The surface this minibinder covers on its target, a bacterial DUF6841 domain-containing protein, is mostly helical. A leucine-rich stretch near the N-terminus lies beside a second helical segment bearing alanines and polar side chains, and each supplies an arginine.

Target sequence: MKHPDRTTLLATLLLTISVSLLSNAPAAGQELSAAQTALIEAQAQRHVERYYNFYYERNPEALSTEIFTLPWYTLGANGITARSTEAENLAFFSSAIAGLLDRGWDKSTFRTKTVCVLNAGSAIVSGTNTRSRADGSIMSVGGVSYMLGTTSEGWRIFSFASHPPDKLLDCADG

The 63-residue starting binder: SSNRKLSKEEKEQIKIALRRFLEEHGFDEKYYEMFKKFLEKVKTVDELVDFAEKVVDYLLKQQ

This is the structural model for those sequences.
Amino acid sequence: MKHPDRTTLLATLLLTISVSLLSNAPAAGQELSAAQTALIEAQAQRHVERYYNFYYERNPEALSTEIFTLPWYTLGANGITARSTEAENLAFFSSAIAGLLDRGWDKSTFRTKTVCVLNAGSAIVSGTNTRSRADGSIMSVGGVSYMLGTTSEGWRIFSFASHPPDKLLDCADG
Amino acid sequence: SSNRKLSKEEKEQIKIALRRFLEEHGFDEKYYEMFKKFLEKVKTVDELVDFAEKVVDYLLKQQ
């Protein structure tokens, strides 16, 4: 077998596990089992954590290639912005990190409020982004809701919307 | 949630999936026997994701 990369091989293993759990679920066909839902929640949340970790590492190359679909979208108050290529992503994240550092930023911390599993291949992760300085002082607290889906290379963020922290999504548990 | 515990029945299905995955990727039965022992210690869905990552990392080192 040729060398699939880590992400592809992991996505394949987790998909195989998920399918096995579905085949033992009630015959509804489109309903997820509790185990499948929990597995999707874990994967979606871990992918958002990877995103924040790459920012902490100041790694715009990983941000540009490993986190998002191409294209991907920001849903802002003034409309939708798209980035369609790895080069656009690299420029975007390089500029974002530089701008944050210029303002005294040290790290962003995401705290998940909820993971809303929509179907076997999509989820929304909603929570707060706290930006802090090296001395621990708080620069900002905002809400953000990420829409994720599966691709041949695993989970990716398709879009997100930044919003006030009191607008976090709430969906049924489990 | 990711802290959800896996039932005995769910762990049996996961063993089947693991064996199928290994077979489809050309890995010898000895890999299944080894990983099965570790899977038996997995209790929660979050631990299952950790397990899957460790399986993949181990297999990549074998190439």
């Amino acid at each position: 077998m040729k060398h699939p990369d880590r992400t592809t091989l992991l996505a394949t293993l987790l998909l195989t596990i998920s399918v096995s759990l579905l085949s033992n679920a009630p015959a509804a066909g489109q309903e997820l089992s509790a185990a499948q839902t929990a597995l999707i929640e874990a994967q979606a949340q871990r992918h958002v954590e990877r995103y924040y970790n790459f920012y902490y590492e100041r790694n715009p190359e990983a941000l540009s290639t490993e986190i998002f679909t191409l294209p991907w979208y920001t849903l802002g108050a003034n409309g939708i912005t798209a980035r369609s290529t790895e080069a656009e992503n690299l420029a975007f994240f390089s500029s974002a990190i530089a701008g944050l550092l210029d303002r005294g930023w040290d790290k962003s911390t995401f705290r998940t409020k909820t993971v809303c599993v929509l179907n076997a291949g999509s989820a929304i992760v909603s929570g707060t982004n706290t930006r802090s300085r090296a001395d621990g002082s708080i620069m900002s607290v905002g809400g953000v809701s990420y829409m994720l889906g599966t691709t041949s290379e695993g989970w990716r963020i398709f879009s997100f919307a930044s919003h006030p922290p009191d607008k976090l999504l709430d969906c049924a548990d489990g | 949630s990711s802290n959800r515990k896996l039932s005995k029945e769910e762990k049996e299905q996961i063993k089947i999936a693991l064996r199928r995955f290994l077979e489809e990727h050309g890995f010898d039965e000895k890999y299944y026997e080894m990983f099965k022992k570790f899977l038996e210690k997995v209790k929660t869905v979050d631990e299952l994701v950790d397990f899957a990552e460790k399986v993949v990392d181990y297999l990549l080192k074998q190439q």

The binder meets this surface mainly through its first and third helices. Each mutant is built on the best design so far, called the working design, and compared with it. All structures and binding outcomes here are a model's predictions about the interface, with nothing measured at the bench.

## R4Y, I14L and F21T

Binder Arg4 rests on target Ala34, Ala35 and Ala38, Ile14 on target Ile17 and Leu21, and Phe21 on target Leu9, Thr12 and Leu13. What do R4Y, I14L and F21T do together?

The mutant ranks worse. Tyr4 and Leu14 keep the same partners, but Thr21 reaches only target Leu13, making the missing ring a likely cause.

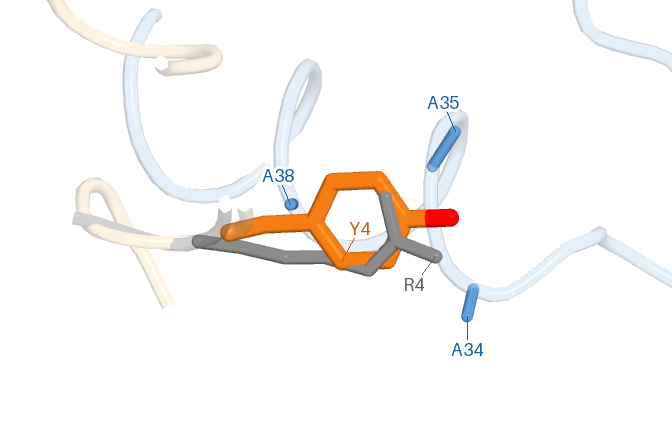
R4Y beside target Ala34, Ala35 and Ala38, with the old side chain gray, the new one orange and target residues blue. In every panel, a dashed line is a polar contact in that particular model; the text follows the consensus of the predictions, so the two can differ.

## A17D

In the binder's first helix, Ala17 sits against target Thr16 and Ile17. Does the charge of A17D suit this spot?

Predicted affinity decreases. Asp17 hydrogen-bonds to target Ser20, which apparently fails to repay the lost packing.

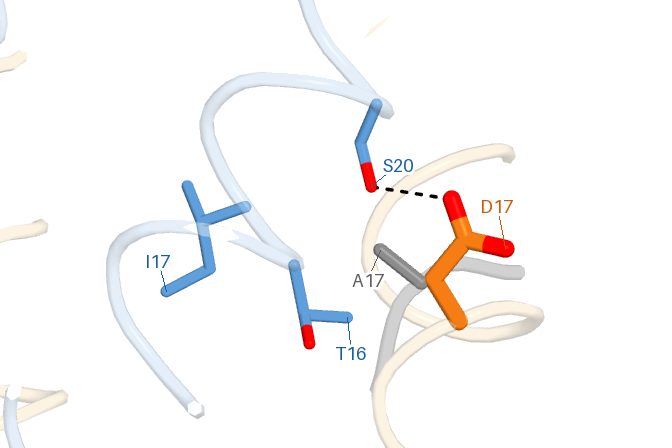
A17D near target Thr16, Ile17 and Ser20.

## F21W and V55A

Binder Phe21 and Val55 both touch target Leu13. What if F21W enlarges one while V55A shrinks the other?

The ranking hardly moves, and neither is kept. Trp21 reaches target Thr16 and hydrogen-bonds to Thr12, while Ala55 loses steady contact, so the effects may cancel.

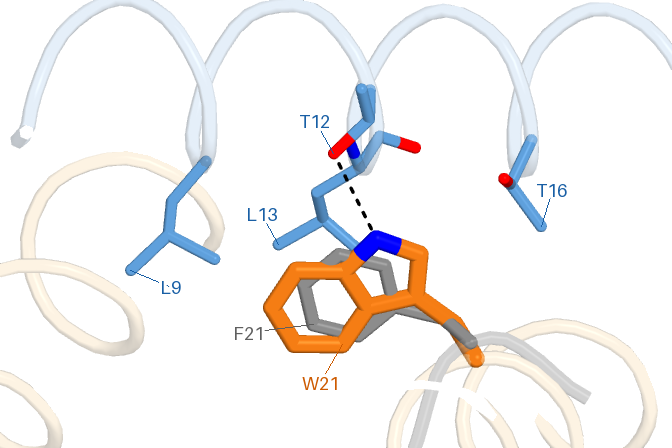
F21W with target Leu9, Thr12, Leu13 and Thr16.

## A17L

How does A17L fare, putting a larger hydrophobic group where binder Ala17 meets target Thr16 and Ile17?

It ranks far worse, with no reliable bound structure. Taken with the aspartate result, this suggests a site with little spare room.

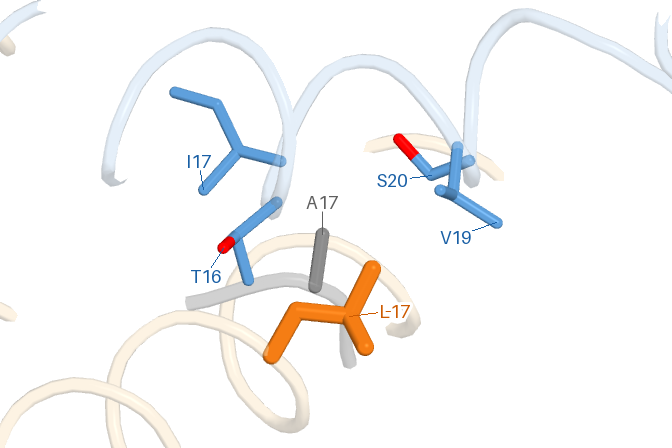
A17L near target Thr16, Ile17, Val19 and Ser20.

## F21M and A52V

Binder Phe21 covers target Leu9, Thr12 and Leu13, and Ala52 nestles against target Leu13 and Leu14. What follows from F21M with A52V?

The predicted loss is large, and the binder's placement becomes uncertain. Removing the ring, crowding the leucines with a branched valine, or both could be responsible.

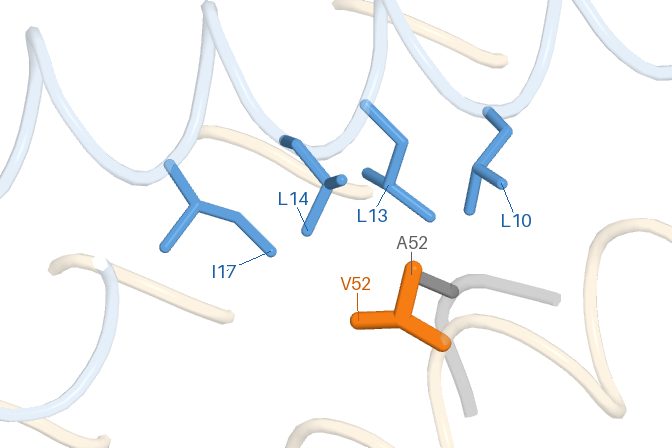
A52V among target Leu10, Leu13, Leu14 and Ile17.

## D46Y, V56T and Q63M

Binder Asp46 forms a salt bridge with target Arg46, Val56 touches target Arg6, Leu9 and Leu10, and Gln63 hydrogen-bonds to target His3. How do D46Y, V56T and Q63M fare?

Predicted affinity increases, and all three enter the working design. Tyr46 hydrogen-bonds to target Arg46 and Glu49, Thr56 retains both leucines, and Met63 lies against target His3 and Pro4. This mutant cannot separate their contributions.

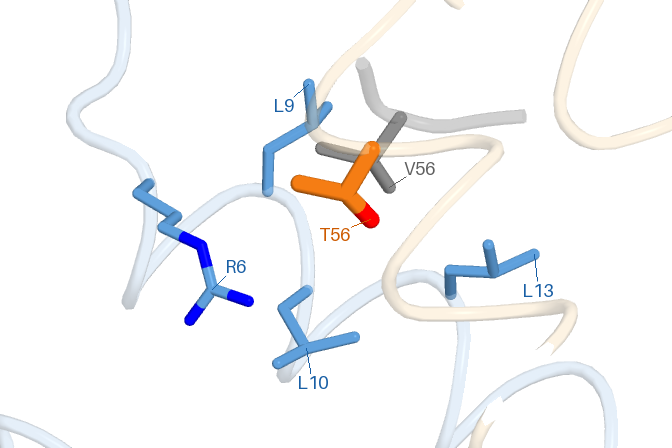
V56T beside target Arg6, Leu9, Leu10 and Leu13.

## L18F and E53K

Binder Leu18 grazes target Leu13, while Glu53 touches target Leu10 and pairs with Arg46. What happens with L18F and E53K?

The mutant ranks far worse and cannot be placed confidently. Lysine may repel the target's arginine, although the bulkier Phe18 could also contribute.

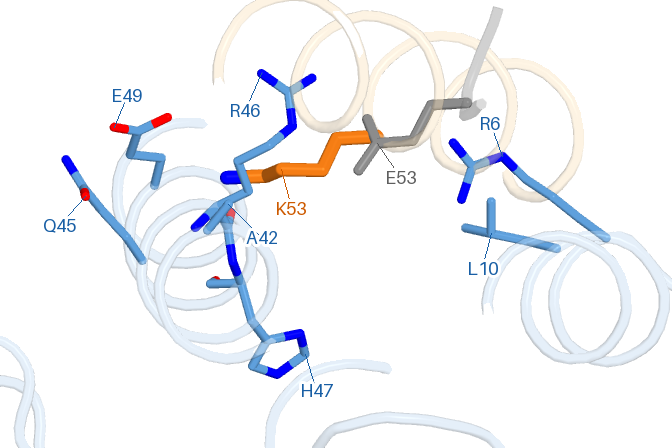
E53K laid onto the earlier design's pose, near target Arg6, Leu10 and Arg46.

## S1A, R4L and T56E

Binder Ser1 makes a backbone hydrogen bond with target Glu41, Arg4 meets target Ala35 and Ala38, and Thr56 touches target Leu9 and Leu10. What about S1A, R4L and T56E?

Predicted affinity decreases sharply, leaving no dependable structure. A carboxylate against leucines is one plausible cost, but the loop substitutions may matter too.

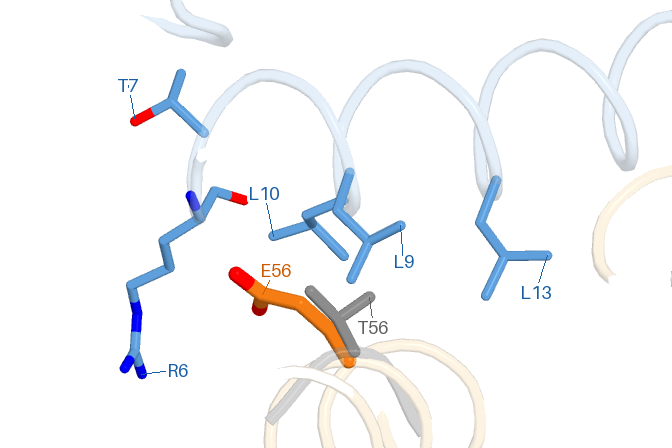
T56E near target Arg6, Leu9, Leu10 and Leu13.

## R4Y and V49L

Binder Arg4 lies on target Ala35 and Ala38, and Val49 on target Leu39, Ala42, Gln43 and Arg46. Where do R4Y and V49L lead?

They bring a predicted gain, and both are kept. Tyr4 adds target Ala34, while Leu49 trades target Leu39 for Leu14, spanning both helical segments. Either could help, and Tyr4 now seems less likely to explain the first mutant's loss.

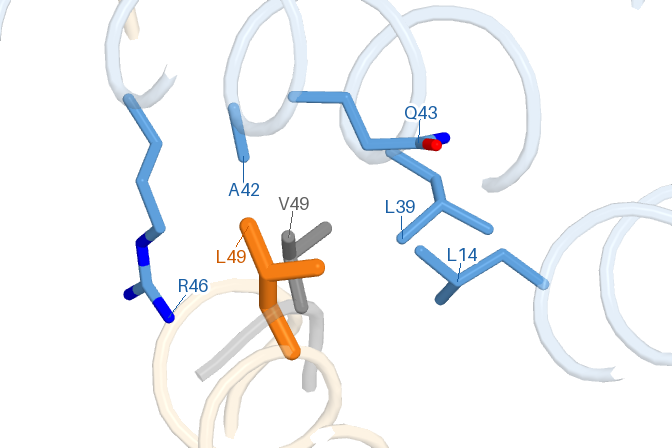
V49L among target Leu14, Leu39, Ala42, Gln43 and Arg46.

## L18M and L49I

Binder Leu18 only brushes target Leu13, whereas Leu49 reaches target Leu14, Ala42, Gln43 and Arg46. Do L18M and L49I make a difference?

The ranking is essentially level, so the working design stays. Met18 has no stable partner, and Ile49 exchanges target Leu14 for Leu39, perhaps an even hydrophobic trade.

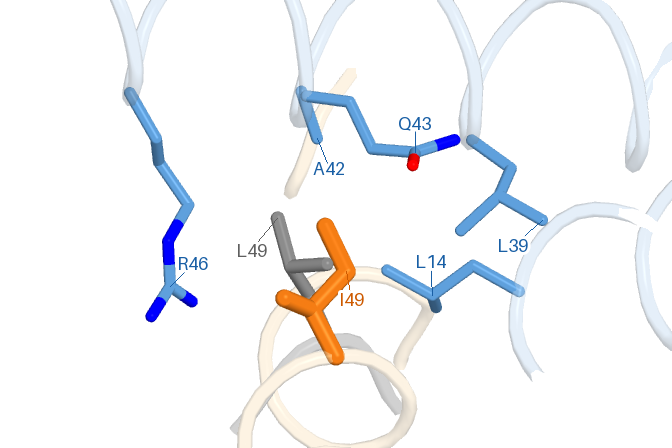
L49I with target Leu14, Leu39, Ala42, Gln43 and Arg46.

## L49W, D50M and M63F

Binder Leu49 spans the target's helical segments, Asp50 pairs with target Arg46, and Met63 now skims target His3 and Leu9. What do L49W, D50M and M63F bring?

A large predicted loss follows. Trp49 gives up target Ala42 and Met50 loses the salt bridge, which together may outweigh Phe63 settling on target His3 and Pro4.

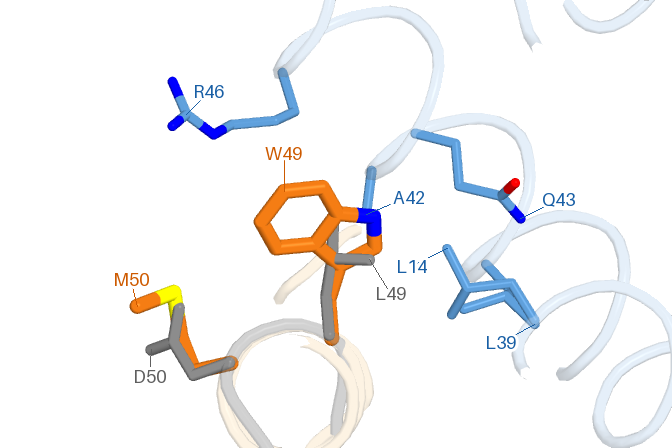
L49W and D50M near target Leu14, Ala42, Gln43 and Arg46.

## L48S

Leu48, in the binder's third helix, presses against target Ile17. How does the small, polar side chain of L48S compare?

It ranks far worse. Ser48 merely grazes target Leu39, and binder Ile14 loses target Leu21. The leucine probably supports neighboring packing as well as making its own contact.

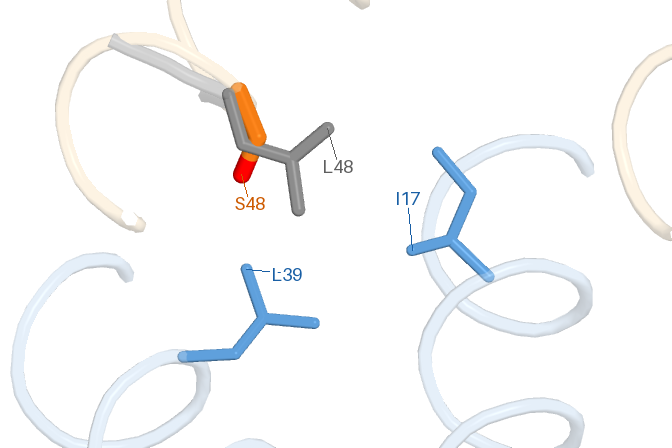
L48S with target Ile17 and Leu39.

## Y4L and I14Q

Binder Tyr4 covers target Ala34, Ala35 and Ala38, while Ile14 meets target Ile17 and Leu21. What comes of Y4L plus I14Q?

Predicted affinity decreases steeply, and the bound arrangement is unresolved. Polar glutamine seems poorly matched to those hydrophobic partners, though its effect cannot be separated from losing the tyrosine.

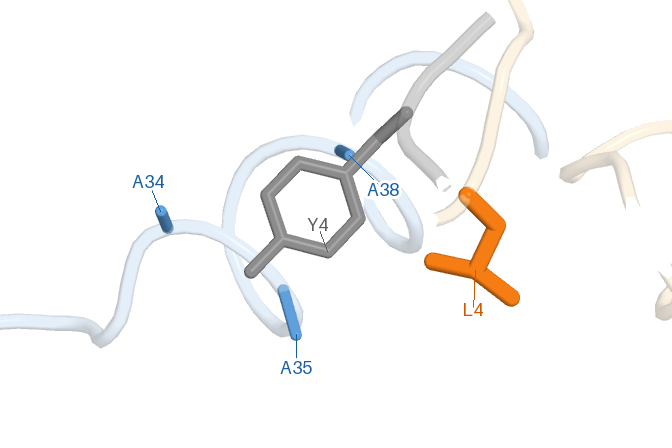
Y4L overlaid on the earlier design's pose, beside target Ala34, Ala35 and Ala38.

## K8P, L49V and T56V

Binder Lys8 has no lasting target contact, Leu49 bridges the helical segments, and Thr56 touches target Leu9 and Leu10. What if K8P accompanies two reversions, L49V and T56V?

This combination ranks worse. Val49 loses target Leu14 and Gln43, while Val56 regains target Arg6. Shorter reach at position 49 may be the cost, though Pro8, still off the interface, could disturb its helix.

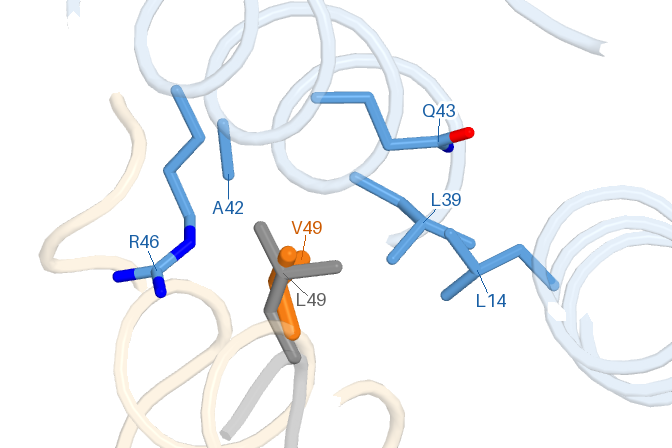
L49V among target Leu14, Leu39, Ala42, Gln43 and Arg46.

## Y4S and E53D

Binder Tyr4 lies across the target's alanine patch, and Glu53 contacts target Leu10 and Arg46. What does shortening both, through Y4S and E53D, do?

The result is a predicted loss. Asp53 forms salt bridges with target Arg6 and Arg46 but leaves Leu10, and Ser4 misses target Ala38. New polar contacts apparently do not make up for the packing.

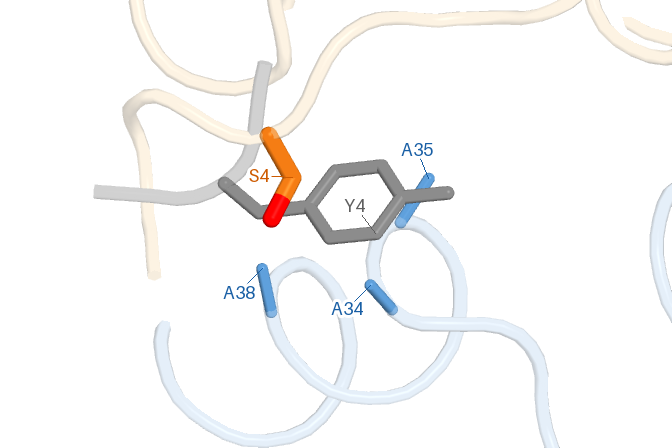
Y4S beside target Ala34, Ala35 and Ala38.

## E53Q and L60F

Binder Glu53 pairs with target Arg46, and Leu60 leans on target Arg6 and Leu9. How do E53Q and L60F play out?

Predicted affinity is about unchanged, and neither is retained. Gln53 loses the salt bridge, while Phe60 meets target Asp5 and Arg6. That bridge may be dispensable, or the ring may compensate.

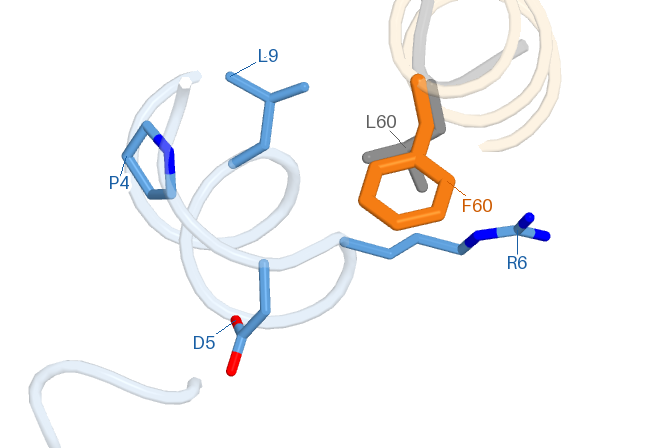
L60F near target Pro4, Asp5, Arg6 and Leu9.

## Y46D

In the working design, binder Tyr46 now makes only glancing contact with target Arg46. What does restoring aspartate with Y46D do?

The mutant ranks better and becomes the working design. Asp46 recovers its salt bridge and backbone hydrogen bond with target Arg46, and binder Glu53 gains a bridge to target Arg6. Charge pairing likely explains the gain, so tyrosine may earlier have been carried along by its companion substitutions.

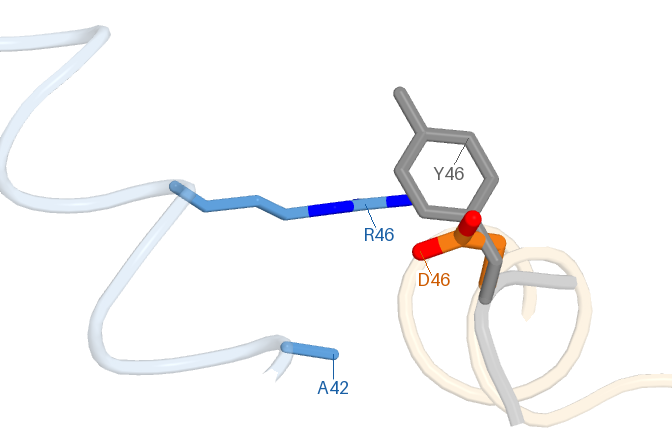
Y46D with target Ala42 and Arg46.

## M63V

The binder's terminal Met63 now rests on target Pro4 and Leu9. Does shortening it with M63V matter?

The ranking holds about steady, and methionine stays. Val63 just brushes target His3, suggesting that packing at this tip contributes little.

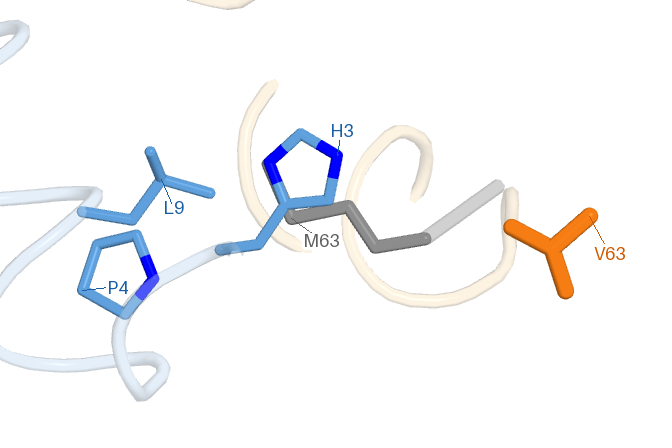
M63V near target His3, Pro4 and Leu9.

## What this target wants

The best design overall carries R4Y, V49L, V56T and Q63M. It ranks far better than the start and has a confidently predicted interface.

Final sequence: SSNYKLSKEEKEQIKIALRRFLEEHGFDEKYYEMFKKFLEKVKTVDELLDFAEKVTDYLLKQM

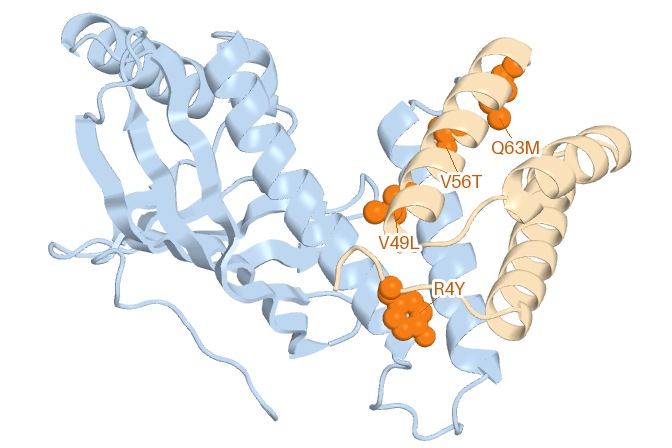
The final complex, with the target pale blue, the binder pale orange and side chains that differ from the start as orange spheres.

The predictions favor hydrophobic cover for the target's leucine-rich helix, supplied by binder Ile14, Leu48 and an aromatic ring at position 21, with small alanines at 17 and 52. Single substitutions support Ala17 and Leu48, while the others are inferred from combinations. Better-ranked designs also have leucine or isoleucine at 49, tyrosine at 4 over the alanine patch, and threonine at 56. Position 63 appears permissive.

Around that core, the predictions favor acidic binder residues at 46, 50, 53 and 57 facing target Arg46 and Arg6, with the clearest evidence for Asp46. They disfavor bulk or negative charge at 17 and serine at 48. Less certainly, they argue against polar residues at 14 or 21, tryptophan at 49, lysine at 53 and glutamate at 56.